User: What is the target, and where does the binder sit on it?

Advisor: It is a YbhB/YbcL family Raf kinase inhibitor-like protein from a Chloroflexota bacterium. The binder, a nanobody, is modelled against two loop segments and a neighbouring helix. Everything said here about structure and binding comes from computation rather than measurement.

User: Here is the target sequence: MSSRDLASGHWPSADTCDGSDDVPDLHWTAGPSGTVSYALQLFDPDAPNGGFTHWMLANEPADFRAPMPGTGVSGTNDFGHEGYRGPCPPKGSTHRYVFTVYAVDTRLRLNVLYDHADFQKALKGHVLGQASLTATYSR

And here is the starting nanobody: QVQLVESGGGLVQAGDSLRLSCAASGRTVIFKRMGWFRQAPGKERERVASIGLNGDGTDYADSVKGRFTISRDNAKRTLYLQMNTLKPEDTAVYYCAAKDEGGELYWGQGTQVTVSS

A model of the two together, with the target as the first chain:
């Protein structure tokens, strides 16, 4: 998994709460044979209570190498919003933000109002491979 | 069993307000998240608003931001949608949905909202 926006290891402010909350440019390589779909998440492991989910997207087509607007099934992040919300750590702090793409052997059975627990449950037993990209943001 | 029953729909004029309610009945279940959805004739069902267990984590479709307000009363097991400044394009069947802590999804039967110009 790669991103030109995150190549420095740091988040640009445009992709955070200090800007427009734009999704960074993301790219992944083809998953293993048998990949039917891709799922991805953005997770802050440095947040209290075991971390904080910023984005979940499921059922991206097997021929995709990047998230495309209006595709897949978005989940409810830990802000309570459907879709992407960029980094917003407490002022004076630095947090890590981890993108993970999953190569999945099926289309996941995810419906409306799904959260991180539902996402992880749906992935269990279906992940053929995964890749991650970590970058930091300071406020 | 768990049932969700919507009420408060009707025929109104553009600019009017309506308040929808969704009452849960039957087996007592904690809903970790609830939401309002709508479906206009010939269109796909779309999310209107959703809300978390403690009344936090509210989210709105762009088309209704500033006009609609979602709330819930856990003691009454009721979800609300206050719809202000209604427009003809808000005409749809409005559905309540709720997800319990185990991830099971429940739907109401729907209530019709019609906004005439």
């Amino acid at each position: 998994m790669s991103s030109r926006d995150l190549a420095s290891g740091h988040w640009p402010s445009a992709d955070t709460c200090d800007g427009s909350d734009d999704v960074p440019d993301l790219h992944w390589t083809a998953g293993p044979s048998g990949t039917v779909s891709y799922a991805l998440q953005l997770f802050d492991p440095d947040a209290p209570n075991g971390g904080f989910t910023h984005w979940m997207l499921a059922n991206e087509p097997a021929d995709f190498r990047a998230p495309m607007p209006g595709t897949g099934v978005s989940g409810t992040n830990d802000f309570g919003h459907e879709g992407y919300r960029g980094p917003c750590p407490p002022k004076g702090s630095t947090h890590r933000y981890v993108f993970t793409v999953y190569a999945v052997d099926t289309r996941l059975r995810l419906n409306v109002l799904y959260d991180h627990a539902d996402f992880q449950k749906a992935l269990k037993g279906h992940v053929l491979g995964q890749a991650s990209l970590t970058a930091t943001y300071s406020r | 069993q768990v049932q969700l029953v919507e009420s408060g729909g009707g025929l109104v004029q553009a600019g009017d307000s309506l308040r929808l309610s969704c009452a849960a009945s039957g087996r007592t279940v904690i809903f970790k998240r609830m939401g309002w959805f709508r479906q206009a004739p010939g269109k796909e069902r779309e999310r209107v608003a959703s809300i978390g267990l403690n009344g936090d984590g509210t989210d709105y479709a762009d088309s209704v931001k500033g006009r609609f307000t979602i709330s819930r009363d856990n003691a009454k097991r009721t979800l609300y949608l206050q719809m202000n400044t209604l427009k003809p394009e808000d005409t749809a069947v409005y559905y309540c949905a709720a997800k319990d802590e185990g991830g099971e999804l429940y739907w109401g039967q729907g209530t019709q909202v019609t906004v005439s110009s």

How do they meet?

Advisor: Numbering runs sequentially along each chain, without an antibody scheme. One target segment spans Thr76 to Glu82. The binder's Arg33 lies against Thr76 and Gly80, its Asp59 hydrogen-bonds to His81 and the Glu82 backbone, and its Arg47 forms a salt bridge with Glu82.

The other segment spans Arg109 to Asp115, and its hydrophobic Val112 and Leu113 meet the binder's Phe37, Lys99, Leu105 and Trp107. The binder's Lys32 pairs with Asp115 and with Asp118 on the helix.

User: Each trial makes replacements in the binder and is compared with the parent sequence, the best design so far. Would Leu53 to Trp with Gly57 to Leu hurt binding?

Advisor: No, it should help a great deal. In CDR2, Gly57 only grazes the target's Phe79 and Gly80, whereas Leu57 rests against both, plausibly adding hydrophobic contact. Neither residue at 53 keeps a steady contact. The binder's Gly102 backbone also gains a hydrogen bond to the target's Lys121. The credit cannot be divided, and both replacements enter the parent sequence.

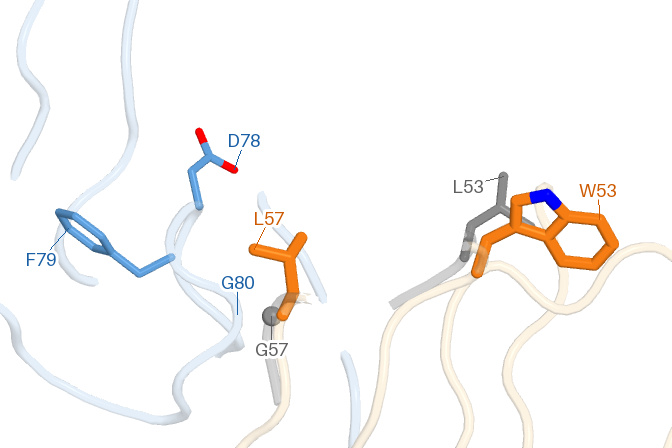
Gly57 to Leu and Leu53 to Trp, with old side chains in gray, new ones in orange, and the target's Asp78, Phe79 and Gly80 in blue. Throughout, dashed lines are the polar contacts of just the one model drawn; the text counts only contacts that most of the models share.

User: With Lys99 to Leu, would the binder hold on more firmly?

Advisor: Yes, more firmly, by prediction. This CDR3 lysine hydrogen-bonds to the target's Asn111 and the Val112 backbone and touches Leu113 and Tyr114. Leucine keeps only the Leu113 contact, while the binder's Gly103 backbone picks up Asn111 and its Arg33 loses touch with Leu113. A nonpolar side chain may suit this greasy spot better than a charge that must shed water. Leu99 is carried forward.

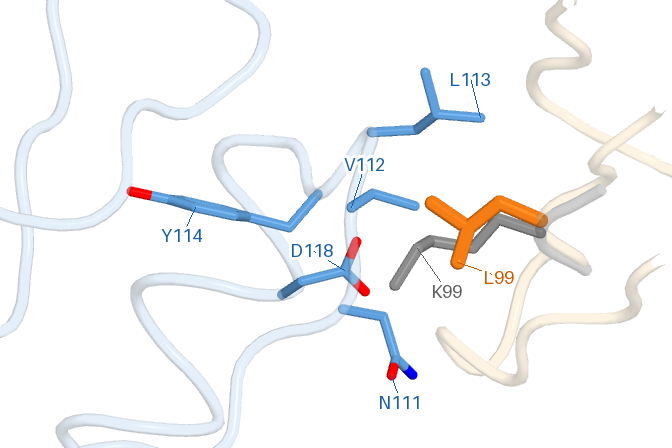
Lys99 to Leu, beside the target's Asn111 to Tyr114 and Asp118.

User: I only have budget for variants that improve binding. Does Leu57 to Glu with Gly103 to Ser qualify?

Advisor: It doesn't; predicted binding falls sharply. Glu57 touches the target's Gly80 instead of Phe79, while Ser103 keeps the backbone bond to Asn111 and adds a hydrogen bond to Asp118. Among other shifts, the binder's Asp59 comes close to the like-charged Glu82. Lost hydrophobic contact and charge repulsion may outweigh the new bond, though either replacement could be responsible.

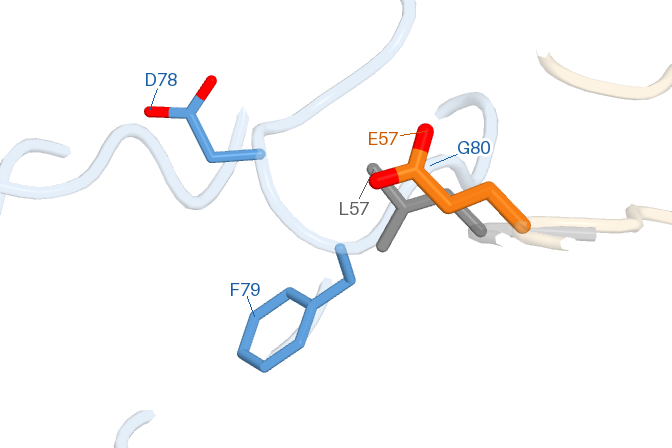
Leu57 to Glu, near the target's Asp78, Phe79 and Gly80.

User: Does Asp59 to Asn weaken or strengthen the association?

Advisor: It is predicted to weaken it greatly. Asn59, in CDR2, still bonds to the target's His81, but loses the contact with Gly80 and the hydrogen bond to the Glu82 backbone. The two side chains are almost the same shape, so this loop probably needs aspartate's carboxylate, a strong hydrogen-bond acceptor.

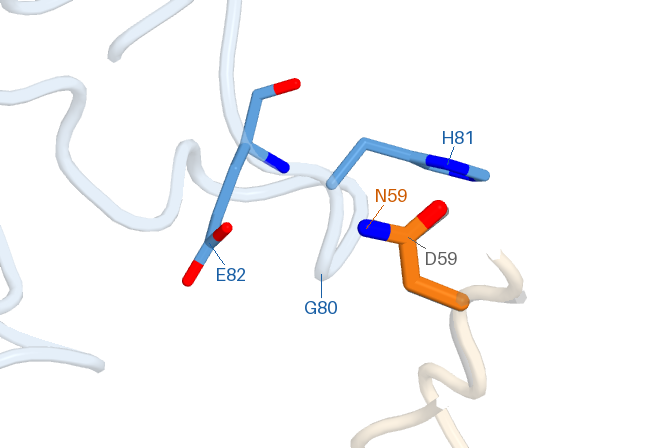
Asp59 to Asn, with the target's Gly80, His81 and Glu82.

User: Does Arg33 to Lys with Gly102 to Asn enhance binding?

Advisor: No, computed binding is much reduced, and the binder has no reliable placement. In the parent sequence, CDR1's Arg33 lies against the target's Thr76 and Gly80 and bonds to the Gly80 backbone, while Gly102 only brushes the helix. Lysine keeps the charge but lacks arginine's flat, hydrogen-bonding tip. That could matter, but the effect of Asn102 cannot be separated from it.

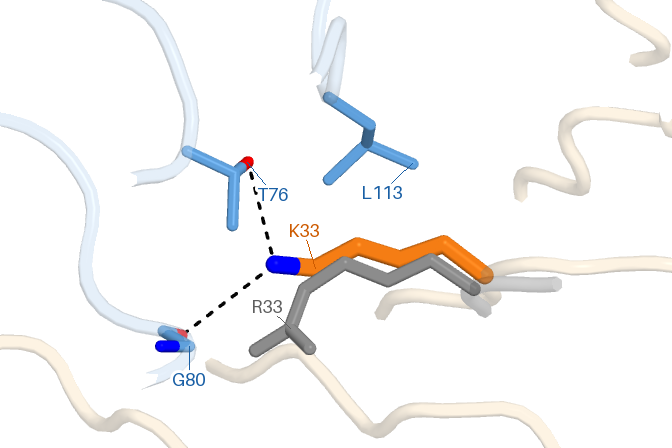
Arg33 to Lys, with the target's Thr76, Gly80 and Leu113.

User: Would Glu104 to Asp hurt how the binder sticks?

Advisor: No, likely no real effect in the prediction. Either acid at this CDR3 position only skims the target's Asn111, so shortening it has little to disturb. The parent sequence stays.

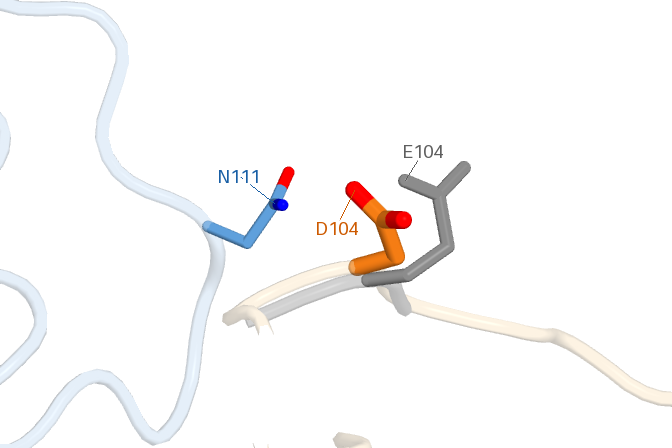
Glu104 to Asp, near the target's Asn111.

User: Would Leu57 to Met with Leu99 to Lys give a firmer hold?

Advisor: No, the modelled hold is far less firm. Met57 covers the target's Phe79 and Gly80. Lys99 bonds to the Val112 backbone and pairs with Asp118, but the binder's Gly103 loses its bond to Asn111 and its Lys32 no longer rests against Asp115. Undoing the earlier gain at 99 probably contributes, despite the salt bridge. Methionine's share is unknown.

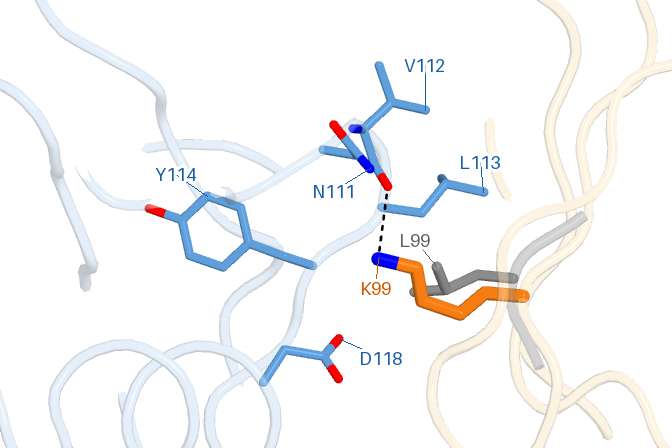
Leu99 to Lys, beside the target's Asn111 to Tyr114 and Asp118.

User: Does Trp53 to Arg with Leu105 to Val earn a place in my budget?

Advisor: It does; predicted binding goes up. Position 53 still has no lasting contact. The smaller Val105, in CDR3, stays against the target's Asn111 but lets go of Val112, and the binder's Arg33 regains Leu113. The contacts don't clearly explain the gain or assign it to either replacement. Both join the parent sequence.

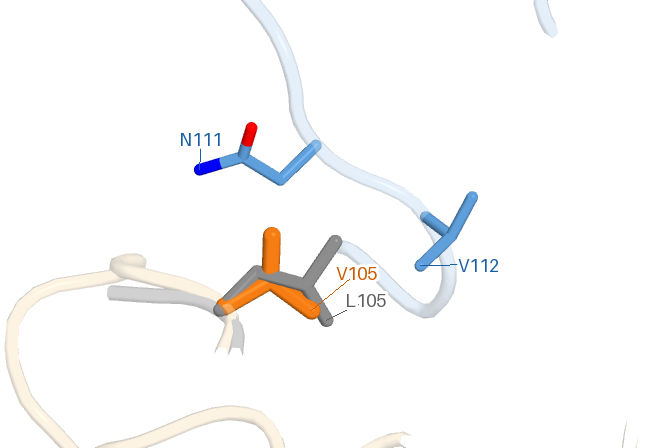
Leu105 to Val, with the target's Asn111 and Val112.

User: Does Leu57 to Tyr strengthen or weaken the association?

Advisor: It weakens it, according to the prediction. In this parent sequence, Leu57 sits only lightly against the target's Asp78, Phe79 and Gly80, while Tyr57 presses on Phe79. More contact is therefore no guarantee of improvement. The larger, stiffer ring may fit less well, though the contacts don't show why.

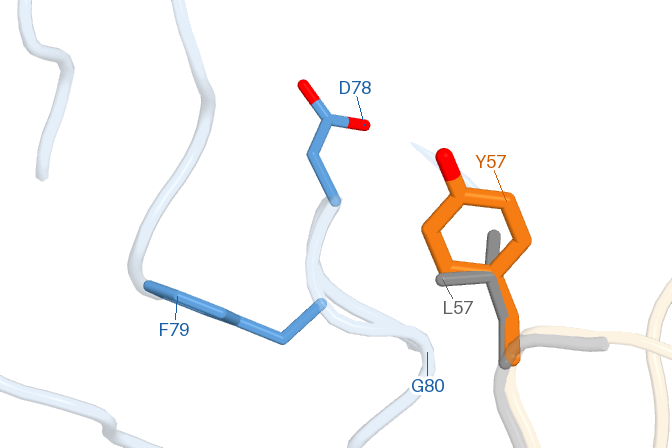
Leu57 to Tyr, near the target's Asp78, Phe79 and Gly80.

User: On the current parent sequence, does Glu104 to Asp enhance binding?

Advisor: No, predicted binding is essentially unaltered. Glu104 now forms a salt bridge with the target's Arg109, whereas the shorter Asp104 only grazes Asn111. The bridge seems to add little, perhaps because water competes for both charges. Glu104 stays.

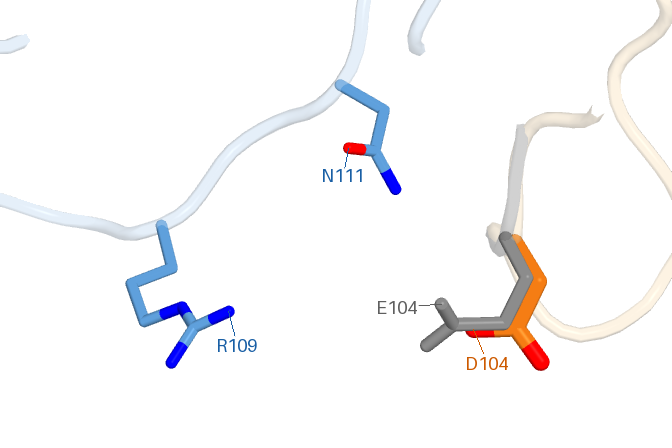
Glu104 to Asp, with the target's Arg109 and Asn111.

User: Would Ser50 to Asp with Gly103 to Lys hurt binding?

Advisor: Yes, it's predicted to hurt badly, leaving no trustworthy binding arrangement. CDR2's Ser50 lies just at the edge of the target's Gly80 and Leu113, an unpromising place for a charge. Gly103 bonds to Asn111 through its backbone, and a long side chain might crowd that approach. Either could be the cause.

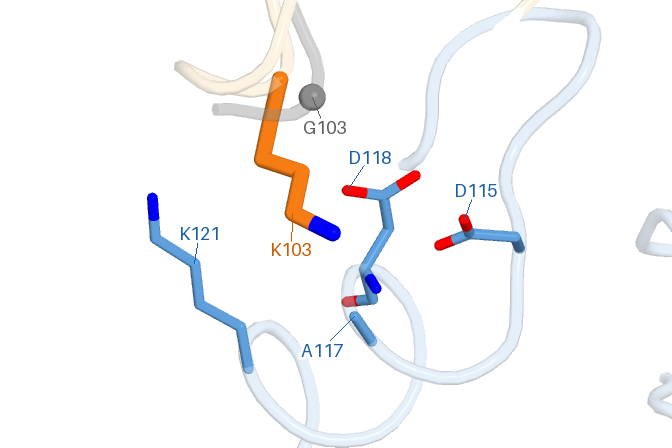
Gly103 to Lys, laid onto the parent sequence's pose near the target's Asp115, Ala117, Asp118 and Lys121.

User: With Asp59 to Gln and Leu99 to Phe, would the binder grip more firmly?

Advisor: No, much less firmly in the prediction, which cannot place it with confidence. Glutamine removes the carboxylate that engages the target's His81 and Glu82 backbone, and phenylalanine brings more bulk to the spot beside Leu113. The Asn59 result makes Gln59 a suspect, but Phe99 is not tested alone.

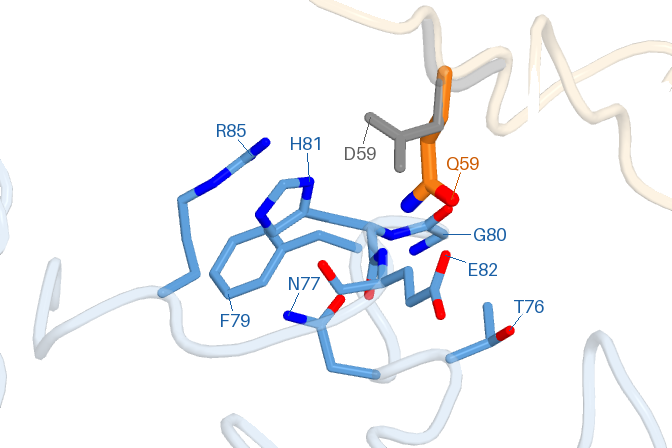
Asp59 to Gln, laid onto the parent sequence's pose near the target's Thr76, Gly80, His81, Glu82 and Arg85.

User: Is Lys32 to Tyr with Gly102 to Asp worth my budget?

Advisor: It isn't; expected binding drops steeply, and no dependable complex emerges. Tyrosine cannot reproduce the salt bridges from CDR1's Lys32 to the target's Asp115 and Asp118, and Asp102 brings an acid near Asp118 and Lys121. This trial alone cannot separate the two effects.

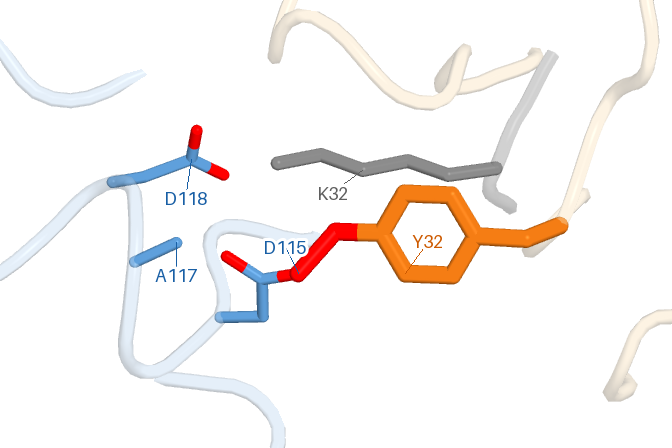
Lys32 to Tyr, with the target's Asp115, Ala117 and Asp118.

User: Does Asp59 to Glu with Gly103 to Ser weaken or strengthen the association?

Advisor: It weakens the modelled association considerably. Glu59 keeps the target's His81 and gains a salt bridge to Arg85 but, like Asn59, loses the Glu82 backbone bond. Ser103 again adds a bond to Asp118. Length may matter as well as charge at 59, although Ser103 appears in both this and an earlier poor variant and could share the blame.

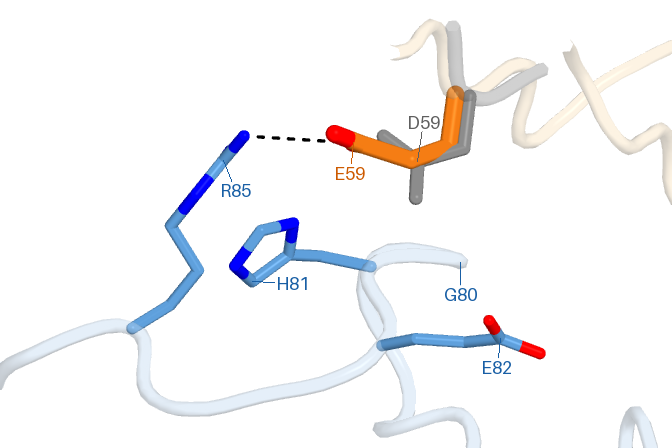
Asp59 to Glu, with the target's Gly80, His81, Glu82 and Arg85.

User: Does Gly102 to Asp alone enhance binding?

Advisor: No, computed binding is about the same, so Gly102 stays. Asp102 bonds through its backbone to the target's Lys121. Meanwhile the binder's Thr58 backbone gains a bond to His81 as Asp59 loses one. Since Asp102 is tolerated alone, Lys32 to Tyr is the likelier cause of that pair's steep drop.

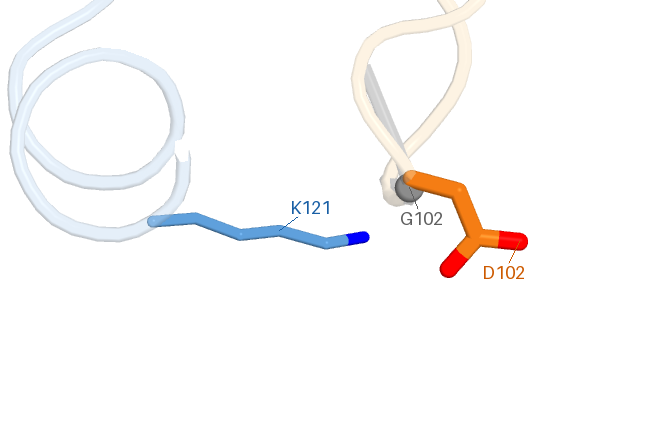
Gly102 to Asp, beside the target's Lys121.

User: Which design comes out best overall?

Advisor: The one carrying Leu53 to Arg, Gly57 to Leu, Lys99 to Leu and Leu105 to Val. It is predicted to bind far better than the start, with a confidently modelled interface.

Its sequence is: QVQLVESGGGLVQAGDSLRLSCAASGRTVIFKRMGWFRQAPGKERERVASIGRNGDLTDYADSVKGRFTISRDNAKRTLYLQMNTLKPEDTAVYYCAALDEGGEVYWGQGTQVTVSS

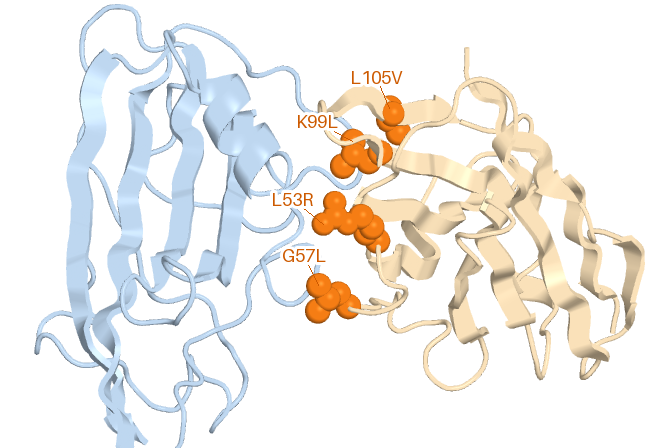
The whole final complex, with the target pale blue, the binder pale orange, and side chains that differ from the start as orange spheres.

User: What does this target want from a binder?

Advisor: The predictions favor Asp59 against the target's His81 and Glu82 backbone, Leu99 against Leu113, and leucine over tyrosine at 57, near Phe79. They also support keeping the binder's Lys32 for Asp115 and Asp118, Arg33 for the Gly80 backbone, and Gly103 for its close approach to Asn111, though these are only changed in pairs. Arg53 and Val105 are favored together.

The binder's Phe37 and Trp107 cover the target's hydrophobic patch and its Arg47 pairs with Glu82, but none is varied. Position 102 tolerates aspartate, and 104 accepts either acid.

The predictions argue against an amide at 59, lysine at 99, and probably any side chain at 103. Avoid judging a replacement by its new salt bridges or hydrogen bonds alone, since several variants gain them and still fare much worse.